# Mutating a minibinder against DNA recombination-mediator protein A

The target is bacterial DNA recombination-mediator protein A.

Target sequence: MSQSLDITTIDTLTQELAAIQQTGSRRIALLGSRHVPIMHQQLIEMMSYALALAGNRIVTSGATGTNSAAIKGVMRADPNLLTVILPQSLERQPRESQEQLKQVIHLVENSENNHLSLGEASALCNREIINRCQQLICFAFHDSHTLLQSCEEAEEQRKLVTLFYFD

Starting binder: MKVSEEEKKRIKKTAFRAIEFAKKAIEYFDEETEREFLELLGDYMVRVGQILGGEDKAEKILEDFKSKKISGDEALKEMKEFLEKI

Predicted starting complex, target first:
């Protein structure tokens, strides 16, 4: 029995993040688009920082954009609360991402997936990230059909899903 | 070409929400953490100013806060006033 995706607008973000901060101790997946304007990246960094300060553990991937901003935010608060799961090996990541990722204490590589296309490896990686968490926060920018599918899969697993859709 | 009026409204709405989020979040922070968080918010306001105009005002608010010329509460108030005027 599937649930409808509950799409949260930016207007409710403050209420949800405040509630998360008060309860702290959740494992929260942060996923989103790779091509995100700098303004949105700054907001994601702020939110990730606040979530980690509340004591939540953050799980994300190593892509640019949303994930990079989330990494920056959590690292500012407490690097021990961050886990980054890569779709493939670290060497497969862009060089600039490798520099950021080398600073991550809890880095998980999926070298066994190096033979897959990045799209296939990323889908498996996102599923692994979601499976580890009670909550998924997703930052979608423009046409993000694959991210919406991940949100639907997470809701089917009875995870708390928050989707922010940016224009 | 400049930012459309629709895009401007969305940017301002998001920025106001960021201020309200920060006000609630810092209730749980110690002083040093609150200051670092408010500096991040100030950087965000500078970016808003770069896009919508008034960057020099946003930079002054941030500089005044960093130098302790104004308090966090005063900085939040000035950021809100800045957004109302642009």
């Amino acid at each position: 029995m599937s649930q409808s995706l509950d799409i949260t607008t930016i207007d409710t973000l403050t209420q949800e993040l405040a509630a998360i901060q008060q309860t702290g101790s959740r494992r929260i997946a942060l996923l989103g688009s790779r091509h995100v304007p700098i303004m949105h990246q700054q907001l994601i960094e702020m939110m990730s920082y606040a979530l980690a300060l509340a004591g939540n553990r953050i799980v994300t991937s190593g892509a640019t954009g949303t994930n990079s901003a989330a990494i920056k935010g959590v690292m500012r608060a407490d690097p021990n609360l961050l886990t980054v799961i890569l779709p493939q090996s670290l060497e497969r990541q862009p060089r600039e991402s490798q520099e950021q990722l080398k600073q991550v204490i809890h880095l998980v590589e999926n070298s066994e997936n190096n033979h897959l296309s990045l799209g296939e490896a990323s889908a498996l990686c996102n599923r692994e990230i979601i499976n580890r968490c009670q909550q998924l926060i997703c930052f979608a920018f423009h046409d993000s059909h694959t991210l919406l599918q991940s949100c639907e899969e997470a809701e089917e697993q009875r995870k708390l899903v928050t989707l922010f859709y940016f224009d | 070409m400049k930012v459309s009026e629709e895009e401007k409204k969305r940017i301002k709405k998001t920025a106001f929400r960021a201020i309200e989020f920060a006000k609630k979040a810092i209730e749980y922070f110690d002083e040093e953490t609150e200051r670092e968080f408010l500096e991040l918010l100030g950087d965000y306001m500078v970016r808003v100013g770069q896009i919508l105009g008034g960057e020099d005002k946003a930079e002054k608010i941030l500089e005044d806060f960093k130098s302790k010329k104004i308090s966090g509460d005063e900085a939040l108030k000035e950021m809100k006033e800045f957004l109302e005027k642009i």

All structures and binding effects here are model predictions, so experiments might show something different.

## Round 1: F37→A

Binder F37, in helix 2, shrinks to alanine. Its contacts are unknown because the starting design cannot be placed reliably on the target. The binder bearing F37→A is predicted to engage less tightly than the start. It has no reliable placement either, so contacts cannot explain the loss.

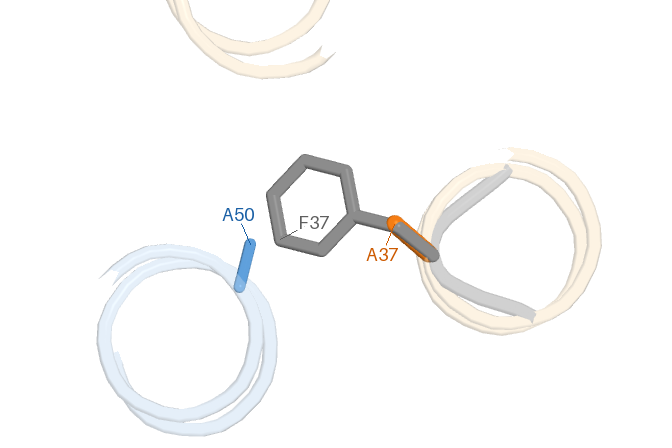
F37→A near target A50, with the old binder overlaid on the new pose, the old side chain gray, the new one orange and target residues blue. Dashes in these pictures mark polar contacts in a single prediction; the description keeps to bonds found in a majority of the models.

## Round 2: F37→G

The same phenylalanine becomes glycine. With this change, predicted binding suffers. The pose remains uncertain, though glycine offers no side chain for packing and tends to destabilize helices.

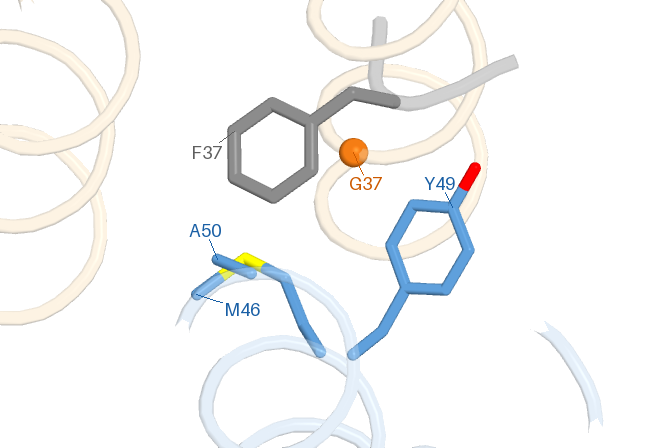
F37→G beside target M46, Y49 and A50.

## Round 3: F37→K + R47→P

Lysine and proline replace two helix 2 residues whose partners are still unknown. The variant shows a loss in predicted affinity, so the start remains the running best. No clear pose emerges. Proline may disrupt the helix, but either mutation could be responsible.

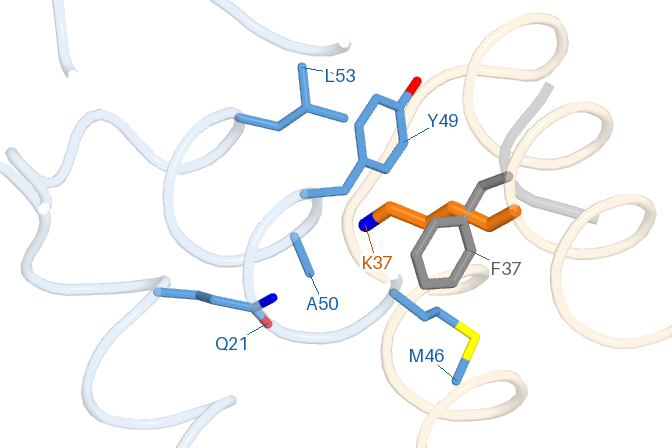
F37→K among target Q21, M46, Y49, A50 and L53.

## Round 4: F29→Y

Binder F29, a loop residue with no established contacts, gains a hydroxyl group. F29→Y is expected to improve binding greatly, and the variant becomes the running best.

The binder now adopts a well-defined pose, in which Y29 rests against target L53 and hydrogen-bonds to target Q21. Tyrosine plausibly suits this spot because it combines a ring for packing with a polar tip that helps orient the binder.

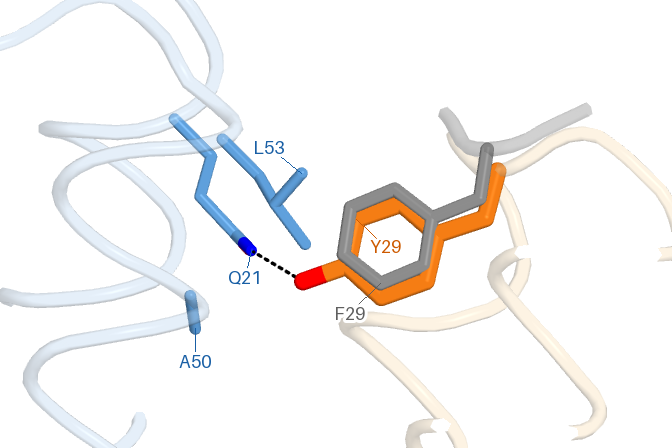
F29→Y with target Q21, A50 and L53.

## Round 5: F21→K

Lysine replaces binder F21, which reaches from helix 1 to target L17, M47 and A50. Of the two designs, the running best is by far the better predicted binder. The variant loses its defined pose, probably because a charge is costly to bury in this hydrophobic patch.

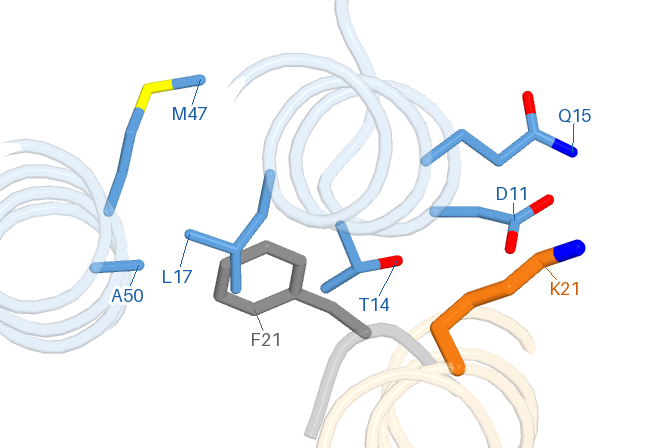
F21→K near target residues including L17, M47 and A50.

## Round 6: L41→M

Binder L41, in helix 2, leans on target M46. When introduced here, methionine impairs predicted binding. M41 still touches target M46, and binder Y44 and V48 pick up target L43 and M39 respectively, but binder F37 loses target A50. The flexible replacement may shift the helix into a poorer fit.

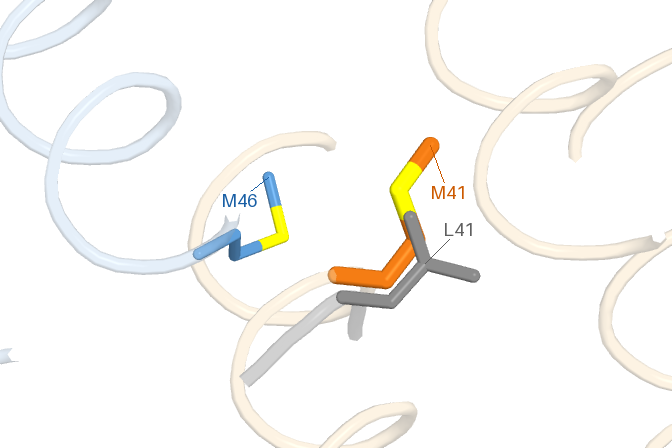
L41→M next to target M46.

## Round 7: L40→F

Binder L40 lies against target Y49 and R76. The binder bearing L40→F is predicted to engage far less tightly than the running best.

The ring keeps both partners and adds target E45 and M46. Among other shifts, however, binder E36 stops packing against target Y49 and R76, and binder R10 leaves target D167. The extra bulk may displace interactions worth more than those it creates.

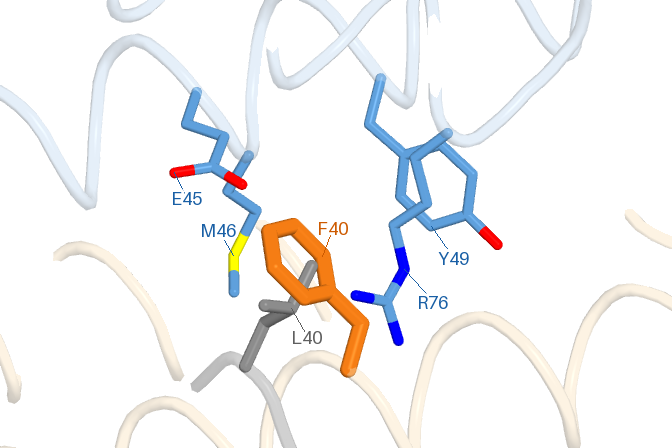
L40→F with target E45, M46, Y49 and R76.

## Round 8: F37→R + R47→E

In the running best, F37 nestles among target M46, Y49 and A50, while binder R47 touches target M39. With arginine and glutamate in their places, modelled binding suffers badly. The pose becomes uncertain. Charge in the phenylalanine's nonpolar site is a likely problem, although the reversal at binder position 47 may contribute.

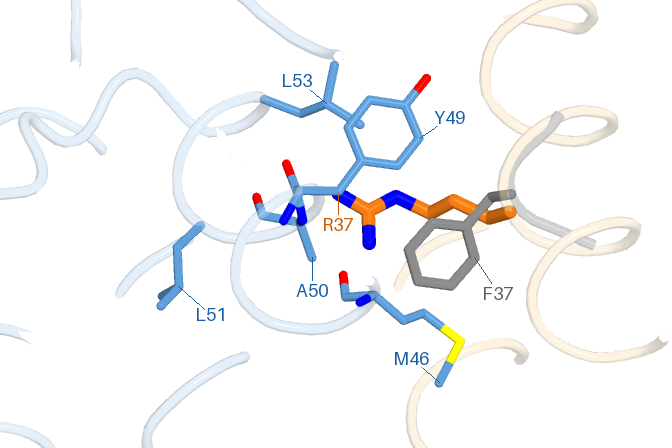
F37→R, overlaid on the earlier design's pose, with target M46, Y49, A50, L51 and L53.

## Round 9: E36→K

Binder E36, in helix 2, hydrogen-bonds to target Y49 and forms a salt bridge with target R76, packing against both. Changing it to lysine brings a large loss in predicted affinity. No dependable pose remains, presumably because attraction to the arginine turns into repulsion.

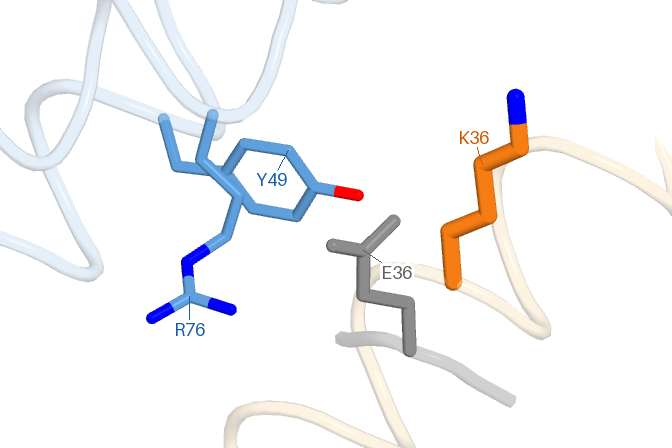
E36→K beside target Y49 and R76.

## Round 10: F21→A + F37→L

Smaller side chains replace two binder rings: F21, against target L17, M47 and A50, and F37, against target M46, Y49 and A50. The pair is expected to weaken binding sharply. The binder no longer settles into a clear position, perhaps because too much hydrophobic surface is gone, though neither mutation is isolated here.

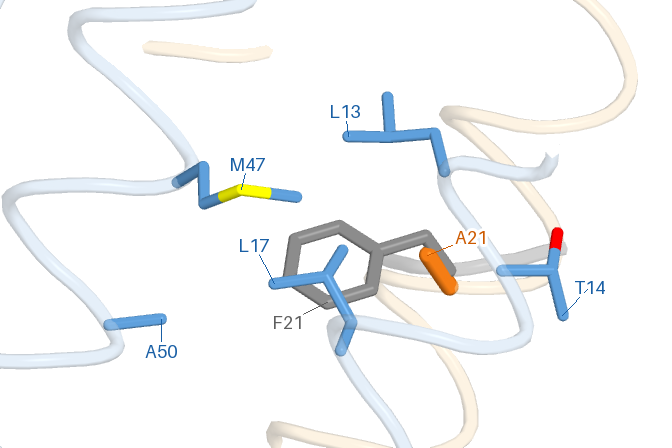
F21→A among target L13, T14, L17, M47 and A50.

## Round 11: E36→Y

Tyrosine replaces binder E36, the partner of target Y49 and R76. Between this variant and the running best, the prediction strongly favors the running best.

Y36 touches both residues and hydrogen-bonds to target E45, but the salt bridge is gone, and binder L40 and L41 lose their packing. Together with E36→K, this suggests that the position needs its negative charge.

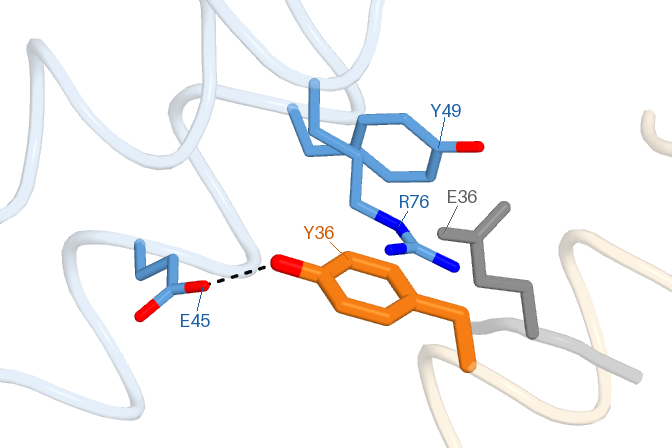
E36→Y with target E45, Y49 and R76.

## Round 12: F37→L + I51→T

Binder F37 contacts target M46, Y49 and A50, and binder I51, farther along helix 2, contacts target M39. When introduced together, leucine and threonine severely impair computed binding. L37 no longer reaches target A50, and T51 only grazes target M39. Despite new contacts elsewhere, thinner packing at either site could explain the loss.

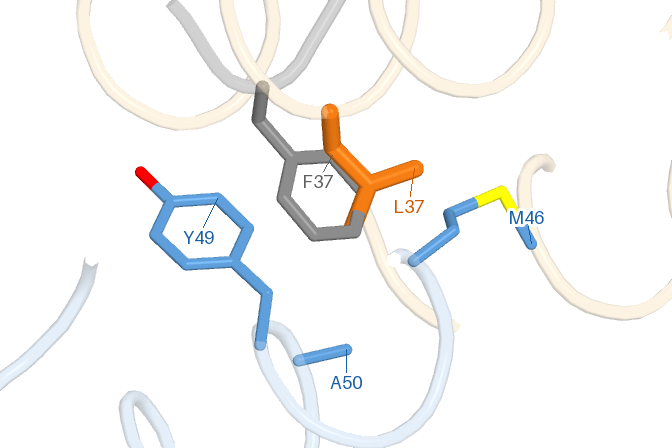
F37→L beside target M46, Y49 and A50.

## Round 13: K24→H + L40→Q

Binder K24, in helix 1, touches target T14, while binder L40 meets target Y49 and R76. The binder bearing K24→H + L40→Q is predicted to hold the target far less tightly than the running best. Its placement is unreliable. Polar glutamine may be a poor substitute for leucine's packing, but the histidine could also matter.

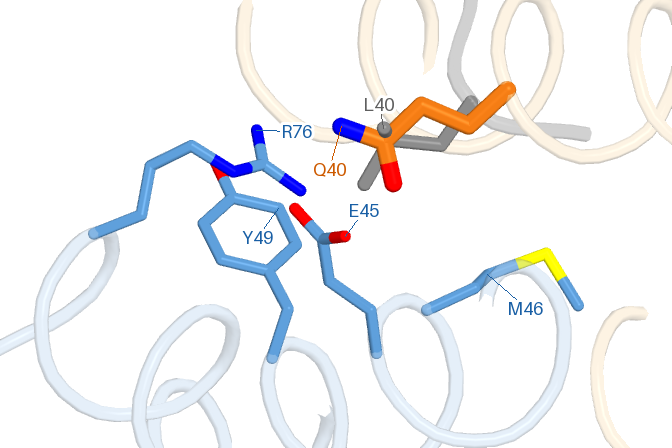
L40→Q near target E45, M46, Y49 and R76.

## Round 14: R17→A + R47→S

Binder R17, in helix 1, touches target I10 and forms a salt bridge with target D11. Binder R47 lies against target M39. With alanine and serine in their places, predicted binding improves, and both join F29→Y in the running best.

A17 keeps target I10 but gives up the salt bridge, and binder K24 leaves target T14. S47 keeps target M39 and adds a hydrogen bond to target Q42, while binder Y44 gains target M46. Shorter side chains may let the helices seat better, though neither mutation can be credited alone.

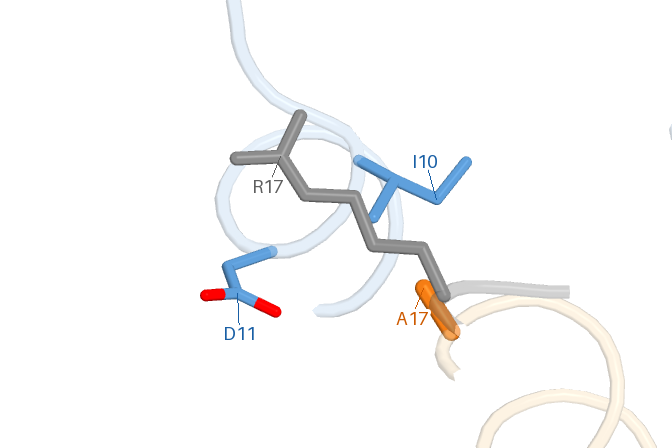
R17→A with target I10 and D11.

## Round 15: T33→W

Binder T33, in helix 2, sits against target L53. The tryptophan variant shows a steep drop in predicted affinity. W33 still touches target L53, but binder F37 loses target A50, binder S47 loses target M39, and binder D43 loses its backbone hydrogen bond to target Q42. The large ring probably levers the helix out of position.

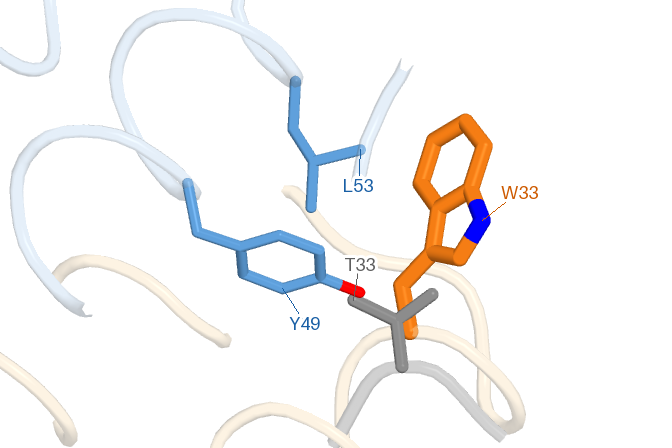
T33→W beside target Y49 and L53.

## Round 16: K13→Y + Y28→T

In binder helix 1, K13 only brushes target I10, and Y28 hardly reaches target Q21. K13→Y + Y28→T is expected to leave binding about as it is, so neither mutation is kept.

Y13 packs against target I10 and L13 and hydrogen-bonds to their backbone, and binder F21 gains contacts with target Q21 and M47. T28 has no consistent partner. The contacts do not explain why these gains bring no net benefit.

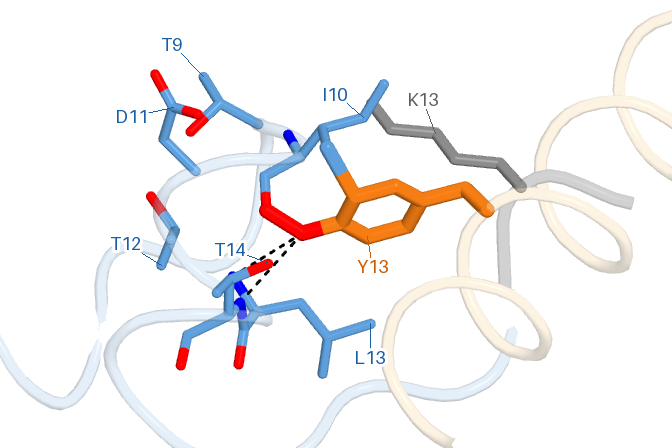
K13→Y alongside target residues T9 through T14.

## The final design: F29→Y + R17→A + R47→S

The best design overall comes from round 14. It has a confidently modelled interface and is predicted to bind far better than the start.

Final sequence: MKVSEEEKKRIKKTAFAAIEFAKKAIEYYDEETEREFLELLGDYMVSVGQILGGEDKAEKILEDFKSKKISGDEALKEMKEFLEKI

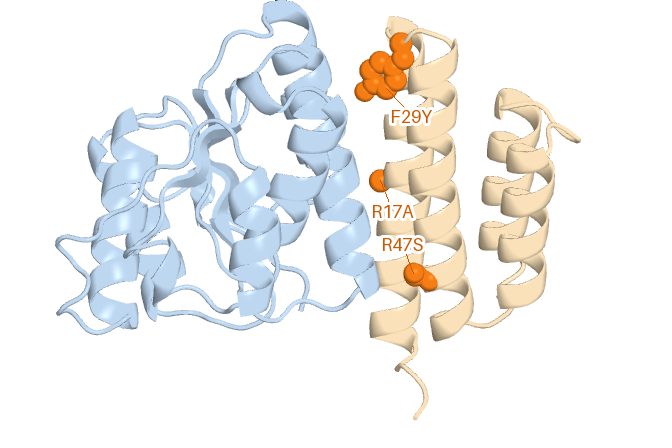
The final complex, with the target pale blue, the binder pale orange and side chains that differ from the start as orange spheres.

## What this target wants

The predictions favor a hydrophobic center with well-placed polar contacts around it. Binder F21 covers target L17 and A50, and binder F37 fits among target M46, Y49 and A50. Every variant lacking either ring fares worse. Leucine is preferred over the alternatives tried at binder positions 40 and 41, both against target M46. Binder I11, Y44 and I51 gather around target M39, although none is tested alone.

Among polar contacts, the predictions favor glutamate at binder position 36, facing target Y49 and R76. Tyrosine at binder position 29 gives the largest predicted gain. It stays against target L53 in the final model, though its hydrogen bond to target Q21 no longer appears. Small residues at binder positions 17 and 47 are favored as a pair, with the serine bonding to target Q42.

The predictions argue against putting charge in the hydrophobic center, removing the acid opposite target R76, or placing bulky rings at binder positions 33 and 40. Extra contacts appear to be worth little when they disturb the way helix 2 already fits.